# Reworking a minibinder against a dioxygenase ferredoxin reductase component

The starting design is a 69-residue minibinder with three helices, modelled against a bacterial protein designated a dioxygenase ferredoxin reductase component.

Starting design: PSPAQRRRNRQLIAFAIRMRREIARLMAEFDISLAQGKGDRAELLEIRREYADIYEKLAPRRIYYLANQ

Target: MRYELCASQDLPEGQSRAMKAGDTKLVVYHLSDGFYATQARCSHMFVSLGKGKILKDQCVQCPLHRAKFDIRTGAVTEWANFPPGVQILNVVRGEKALETWPVTEEGGQLYVEI

Here is the predicted structure of the unmutated complex.
Amino acid sequence: MRYELCASQDLPEGQSRAMKAGDTKLVVYHLSDGFYATQARCSHMFVSLGKGKILKDQCVQCPLHRAKFDIRTGAVTEWANFPPGVQILNVVRGEKALETWPVTEEGGQLYVEI
Amino acid sequence: PSPAQRRRNRQLIAFAIRMRREIARLMAEFDISLAQGKGDRAELLEIRREYADIYEKLAPRRIYYLANQ
Repeated sequence: MRYELCASQDLPEGQSRAMKAGDTKLVVYHLSDGFYATQARCSHMFVSLGKGKILKDQCVQCPLHRAKFDIRTGAVTEWANFPPGVQILNVVRGEKALETWPVTEEGGQLYVEI
Repeated sequence: PSPAQRRRNRQLIAFAIRMRREIARLMAEFDISLAQGKGDRAELLEIRREYADIYEKLAPRRIYYLANQ
């Protein structure tokens, strides 16, 4: 199913934005080589990634416990490591990748395929 | 246990206590939202289920065991 997101100029390079495509909540990222989308909630403790930090044109870091995910693939690059003590939570919350969906740009408009 | 290990264990226990309180608060907020028909029902139920599982796994009688991992 293909959904319209926004005009590509509305999401400048280096930025991300929480959006909804149908019933799916997601975050869209403008990286140096194109646009990408991941599930909106961090797989660790379900915190929104919409305010997550984009690091090195590659990863999003969750703002609460700092789990890091590759934006292009959803893969975990570093599991939650903040604050001191989070290790006890990680005994019960194992690593889990983010779901991702392809984003395309046509005529200055972004679309996501879910 | 060494002084460093005792500090680590205190940090782990303190974090677990804070996390259980926050999870309980979130589950209560989810219960209110569900009763009012607010938000995405399926999503709230799924996350609440995950939070309840985490809450039980961090129970006080398990904290010292987990802190020695």

Every structure and binding effect described here is computed rather than measured.

Helix 1 of the binder lays Leu12, Phe15, Ala16 and Met19 along the target's largely hydrophobic stretch from Pro83 to Leu89, while its Ile23 meets target Met45. On helix 2, Ile47, Glu50, Tyr51 and Ile54 gather around the target loop bearing Met45 and Phe46. Salt bridges join binder Glu43 to target Lys25 and Arg41, and binder Glu50 to target Arg93. Binder Lys57 rests on target Val92, and Leu66 of helix 3 on target Ile88.

Each step mutates the baseline, meaning the best binder design so far, and is judged against it.

## Step 1: Tyr51 to Phe

Taken alone, the Tyr51 to Phe variant may well bind far less tightly than the baseline, according to the prediction. Tyr51 lies against target Met45 and Phe46 and hydrogen-bonds to the Met45 backbone. Phenylalanine keeps the ring but lacks the hydroxyl, so that bond may matter in this setting, although the variant yields no reliable pose to confirm it. Tyr51 stays.

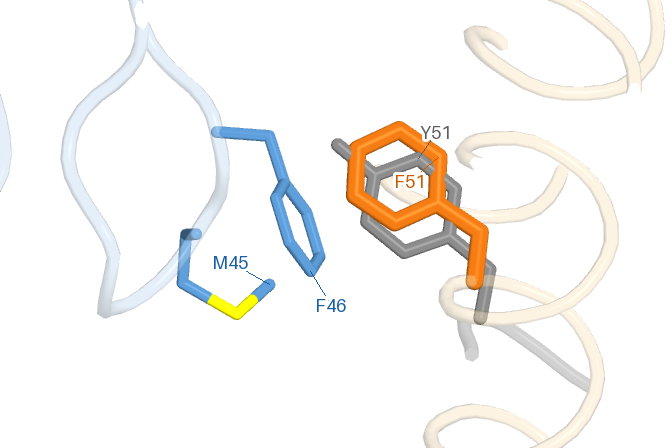
Tyr51 to Phe beside target Met45 and Phe46, with the old side chain in gray, the new one in orange and the target's residues in blue. Each close-up shows one of several predicted models, with close polar atoms joined by dashes; a bond that most other predictions lack is treated as absent in the text.

## Step 2: Ala16 to Met

When you mutate Ala16 to Met, predicted affinity for the target falls. The alanine's methyl group on helix 1 sits against target Ile88. The variant cannot be placed with confidence, but a long side chain plausibly lacks room where the helix comes so close. The mutation is dropped.

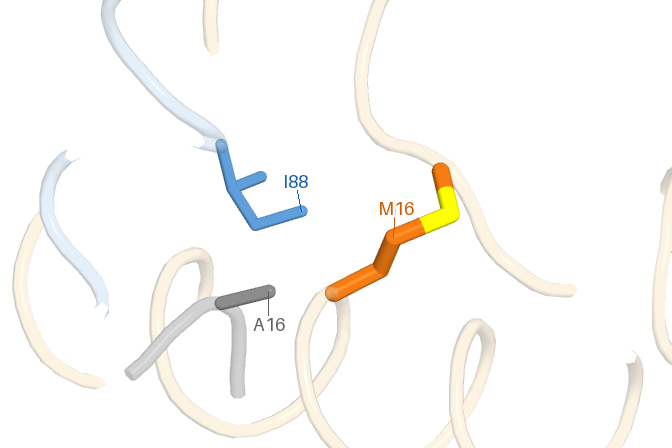
Ala16 to Met, with target Ile88.

## Step 3: Ala16 to Phe

If the binder is given Ala16 to Phe, it is expected to bind much worse. Again no dependable pose emerges. An aromatic ring suits target Ile88 chemically, but its rigid bulk may be even harder to accommodate than flexible methionine. The baseline keeps alanine.

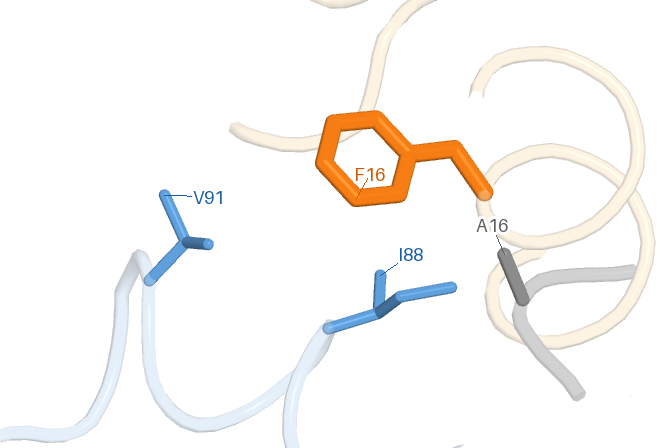
Ala16 to Phe, with target Ile88 and Val91.

## Step 4: Glu50 to Asp

Glu50 to Asp is predicted to strongly disfavor complex formation. Glu50 leans on target Phe46 and pairs with target Arg93. Aspartate has the same charge but one methylene fewer, which suggests a loss of reach or packing surface, and it also suits helices less well. No trustworthy pose distinguishes these explanations, and Glu50 remains.

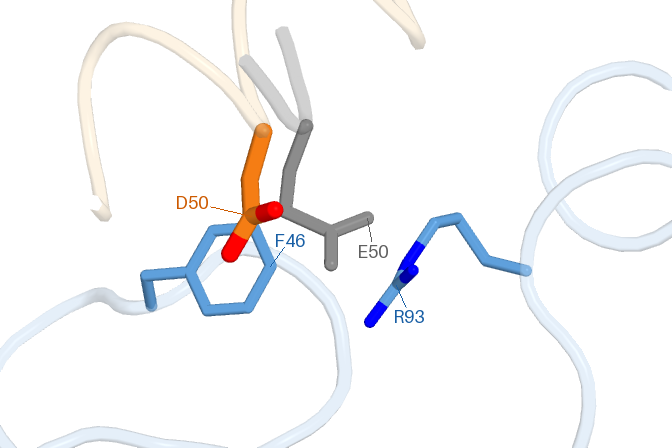
Glu50 to Asp, with target Phe46 and Arg93.

## Step 5: Ala52 to Val

On its own, the Ala52 to Val variant is predicted to bind more tightly than the baseline. Neither residue at this helix 2 position holds a steady contact with the target, so direct contacts do not explain the gain.

The changes appear on helix 1. Binder Arg18 gains a hydrogen bond to the target's Pro84 backbone, Glu22 gains one to target His65, and Met19 reaches target Ile88. Meanwhile binder Leu12 leaves target Gly85 and Ile88, and Phe15 leaves target Pro83. Valine may alter how the helices settle together. Val52 is carried forward.

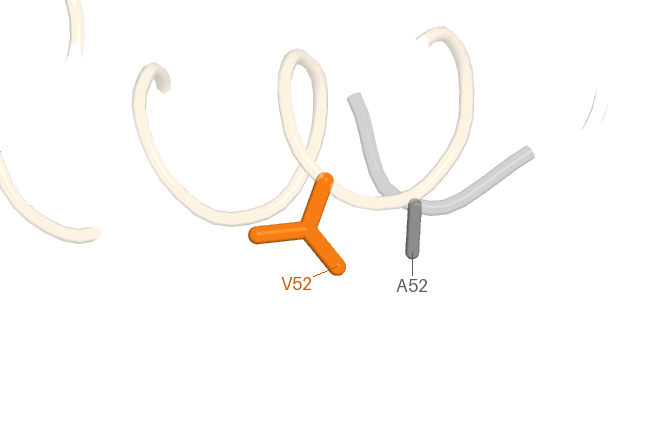
Ala52 to Val, with no target residue near enough to draw.

## Step 6: Phe15 to Gln and Glu43 to Trp

When you put Phe15 to Gln and Glu43 to Trp into the binder, computed affinity drops. Gln15 touches target Gly85 and Ile88, as phenylalanine does. Trp43 still lies against target Arg41, but loses contact with Lys25 and the salt bridges to both. Binder Ile47 also leaves Arg41, and binder Arg18 loses its hydrogen bond.

Removing an acid beside basic target residues is a plausible cost, though the mutations' effects cannot be separated. Neither is kept.

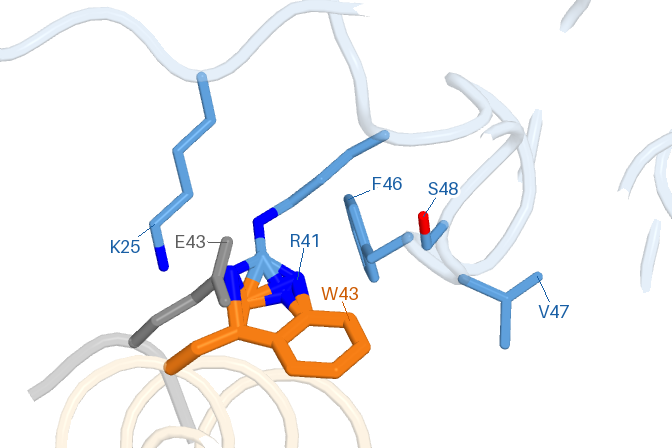
Glu43 to Trp, with target Lys25, Arg41, Phe46, Val47 and Ser48.

## Step 7: Phe15 to Gly

Given Phe15 to Gly, the binder is expected to bind about as well as before. The ring rests on target Gly85 and Ile88, whereas glycine only grazes them. That so large a side chain can go suggests it adds little overall, despite lying in the interface. With no clear gain, the baseline is unchanged.

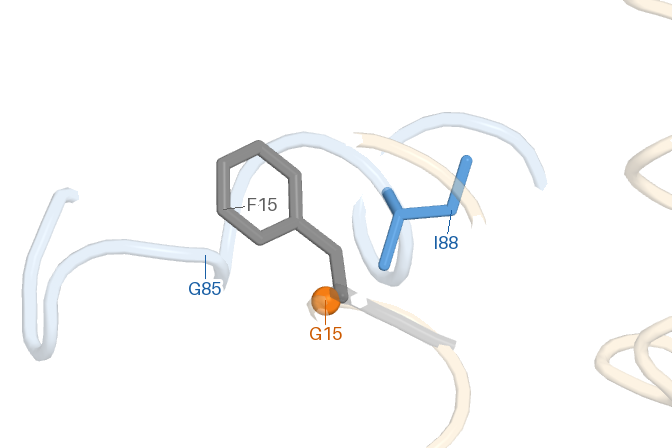
Phe15 to Gly, with target Gly85 and Ile88.

## Step 8: Met19 to Gln

Met19 to Gln weighs heavily against complex formation in the prediction. Methionine fits against target Gly85, Ile88 and Leu89. Glutamine retains only Leu89, and binder Arg18 loses its bond to the target's Pro84 backbone. The side chains are similar in size, so the likely problem is a polar amide on a greasy surface that offers little to replace its bonds with water. Met19 stays.

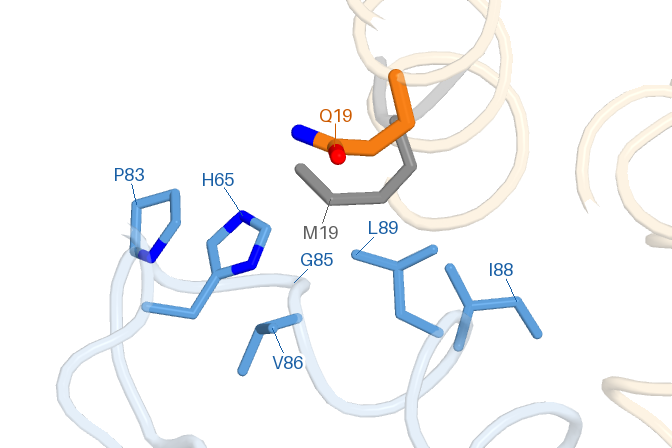
Met19 to Gln, with target His65, Pro83, Gly85, Val86, Ile88 and Leu89.

## Step 9: Met19 to Gln and Ile54 to Lys

Taken together, Met19 to Gln and Ile54 to Lys give a variant predicted to bind far less tightly. In the baseline, Ile54 contacts target Met45 and Arg93, so lysine could put a positive charge beside both a hydrophobic residue and a like charge. However, the pose is uncertain and Gln19 is already costly alone, leaving lysine's own effect unknown. Both are discarded.

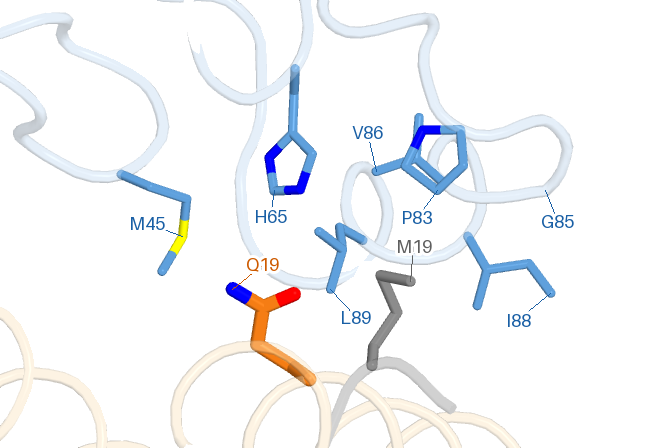
Met19 to Gln, with target residues including Met45, His65, Ile88 and Leu89.

## Step 10: Leu26 to Arg and Lys57 to Met

When you introduce Leu26 to Arg and Lys57 to Met, predicted affinity rises. On helix 1, Leu26 hardly reaches target Leu64, while the longer arginine settles against it. On helix 2, Met57 keeps lysine's contact with target Val92 without bringing a charge to that nonpolar side chain. Either or both could account for the gain, and both join Val52 in the baseline.

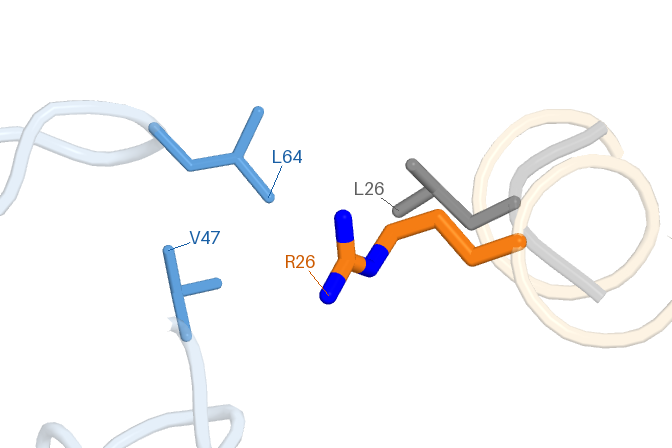
Leu26 to Arg, with target Val47 and Leu64.

## Step 11: Glu22 to Met

If the binder receives Glu22 to Met, it is predicted to bind worse. Glutamate hydrogen-bonds to target His65. Methionine still touches the histidine but does not replace the bond, which suggests that this spot prefers a polar partner. Glu22 is retained.

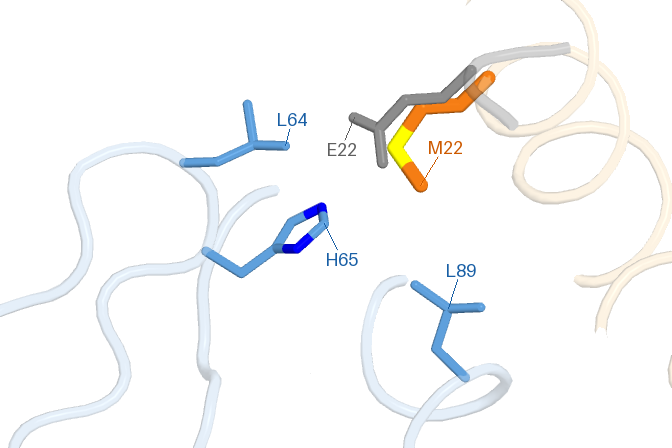
Glu22 to Met, with target Leu64, His65 and Leu89.

## Step 12: Ile23 to Tyr and Arg26 to Leu

Ile23 to Tyr with Arg26 to Leu is expected to make complex formation much less favorable. In the baseline, Ile23 meets target Met45 and Arg26 meets target Leu64, while the variant has no convincing placement. Tyrosine may crowd Met45, and leucine undoes part of step 10, but the loss cannot be assigned to either. The baseline stands.

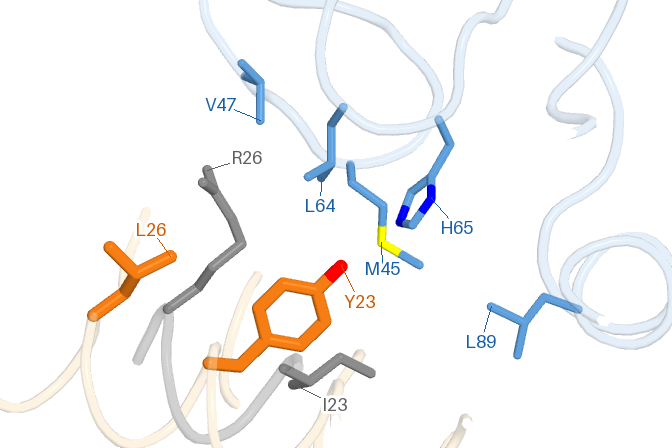
Ile23 to Tyr and Arg26 to Leu, with target Met45, Val47, Leu64, His65 and Leu89.

## Step 13: Ala16 to Leu

By itself, Ala16 to Leu gives far weaker modelled binding than the baseline. Alanine now only brushes target Ile88, which might look like a gap to fill, yet leucine produces no reliable pose. Together with methionine and phenylalanine, it suggests that this position has little room to spare. Ala16 stays.

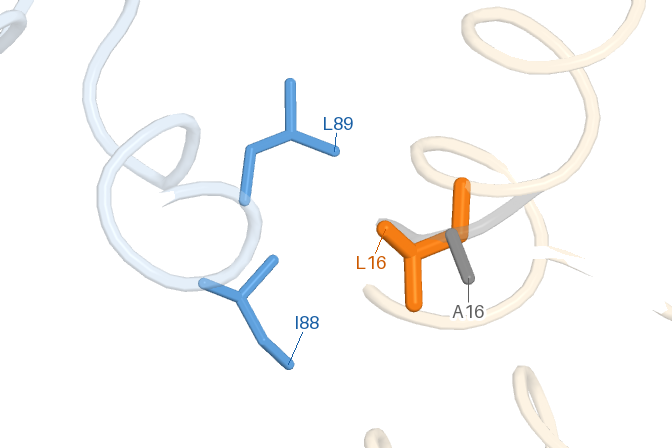
Ala16 to Leu, with target Ile88 and Leu89.

## Step 14: Glu22 to Thr and Glu43 to Trp

When you combine Glu22 to Thr with Glu43 to Trp, predicted affinity falls sharply. Threonine may be too short to take over the hydrogen bond to target His65, and tryptophan cannot form salt bridges with target Lys25 and Arg41. These are inferences from the baseline, since the variant's pose is unresolved and neither mutation is isolated. Both glutamates remain.

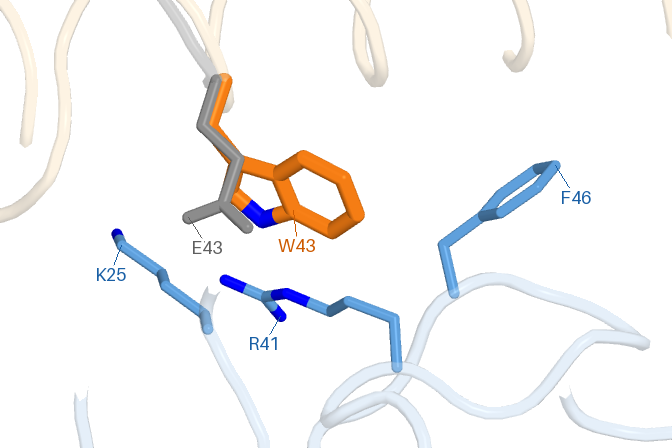
Glu43 to Trp, with the variant laid onto the earlier design's pose beside target Lys25, Arg41 and Phe46.

## Step 15: Glu50 to Val and Tyr51 to Phe

With Glu50 to Val and Tyr51 to Phe, the binder is expected to bind much as the baseline does. Val50 keeps the contact with target Phe46, and in this baseline Glu50 has no steady salt bridge to lose. Phe51 stays on target Met45 and Phe46 without the backbone hydrogen bond.

The pose also shifts. Binder Gln11 reaches target Pro84, and Phe15 reaches target His65 and Pro83, while binder Arg18 and Glu22 lose their hydrogen bonds and Met19 leaves target Ile88. Compared with step 1, the cost of Phe51 appears to depend on context, whether Val50 or the mutations kept since. The pair is not adopted.

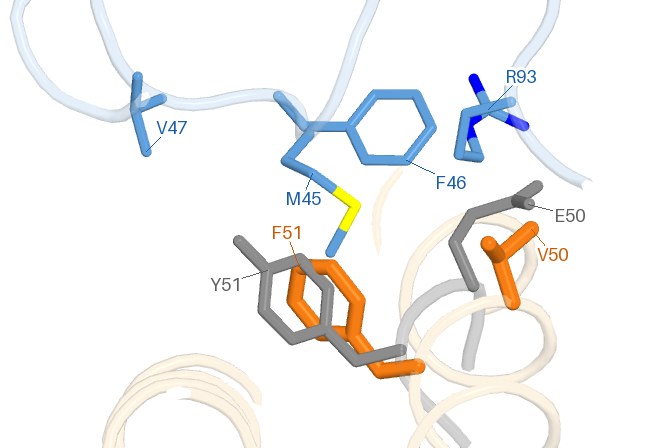
Tyr51 to Phe and Glu50 to Val, with target Met45, Phe46, Val47 and Arg93.

## Step 16: Arg18 to Phe and Tyr51 to Phe

Arg18 to Phe with Tyr51 to Phe is computed to strongly disfavor the complex. Arg18 lies on target Pro83 and bonds to the Pro84 backbone, while Tyr51 bonds to the backbone of target Met45. Phenylalanine side chains can make neither bond, so helices 1 and 2 may both lose an anchor, though there is no dependable pose to check. Neither mutation is kept.

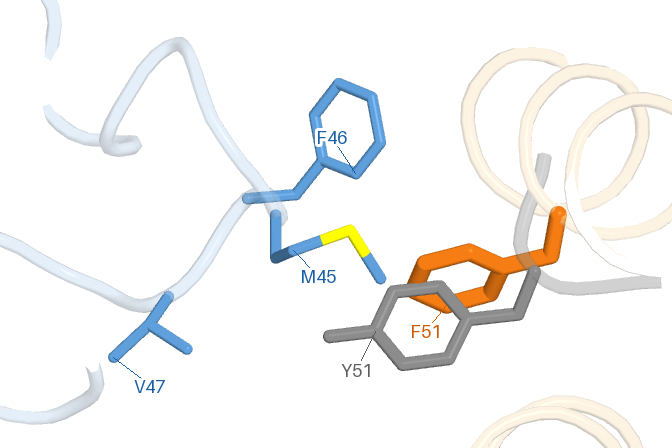
Tyr51 to Phe, with target Met45, Phe46 and Val47.

## Step 17: Phe15 to Gly

Taken alone on the current baseline, Phe15 to Gly is predicted to tighten binding. The ring's packing against target Gly85 and Ile88 gives way to faint contact with Pro84 and Gly85. Binder Ala16 and Leu66 now settle on target Ile88, Met19 trades Ile88 for target Gly85, and Arg18 loses its bond to target Pro84.

Removing the ring may let its neighbors seat better. The same mutation is about neutral in step 7, before Arg26 and Met57 are present, so its value seems to depend on the surrounding sequence. Gly15 is kept.

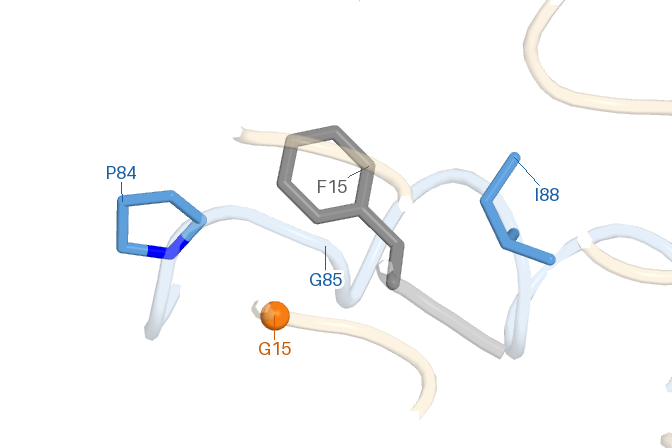
Phe15 to Gly, with target Pro84, Gly85 and Ile88.

## The resulting design

The best design carries Phe15 to Gly, Leu26 to Arg, Ala52 to Val and Lys57 to Met. It is predicted to bind far better than the starting design, and its interface is modelled with confidence.

Final design: PSPAQRRRNRQLIAGAIRMRREIARRMAEFDISLAQGKGDRAELLEIRREYVDIYEMLAPRRIYYLANQ

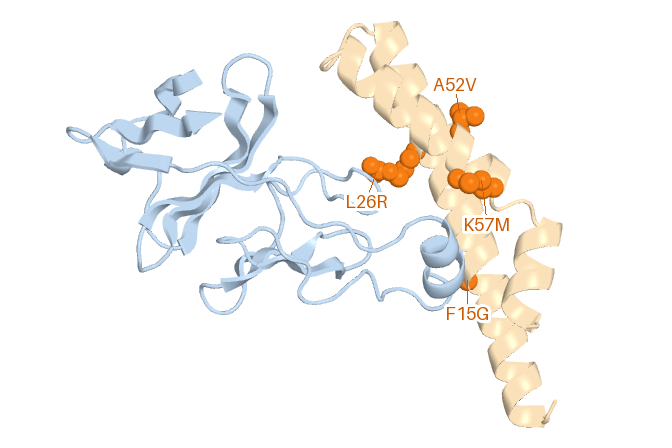
The whole final complex, with the target in pale blue, the binder in pale orange and the side chains that differ from the start as orange spheres.

## What this target wants from a binder

The predictions favor nonpolar cover for the target's helical stretch from Val86 to Val92, supplied by binder Ala16, Met19, Met57, Leu58 and Leu66. Position 16 does best small, and glycine suits position 15 once Arg26 and Met57 are present. Around target Met45 and Phe46, the modelled interface rests on binder Ile23, Ile47, Glu50, Ile54 and Tyr51, whose hydroxyl bonds to the target backbone.

The favored design also sets acids against the target's basic patch, with Glu43 pairing with target Lys25 and Arg41, and Asp40 with Lys25. Glutamate is preferred over methionine at binder position 22, although its bond to target His65 is not a firm feature of the final model. Binder Val52 appears to help indirectly, and Arg26 and Met57 are supported only as a pair.

The predictions argue against bulk at binder position 16, glutamine at 19 and aspartate at 50. Phenylalanine at 51 is tolerated in only one combination, while Trp43 and Tyr23 appear only in unfavorable pairs, so their own costs remain uncertain.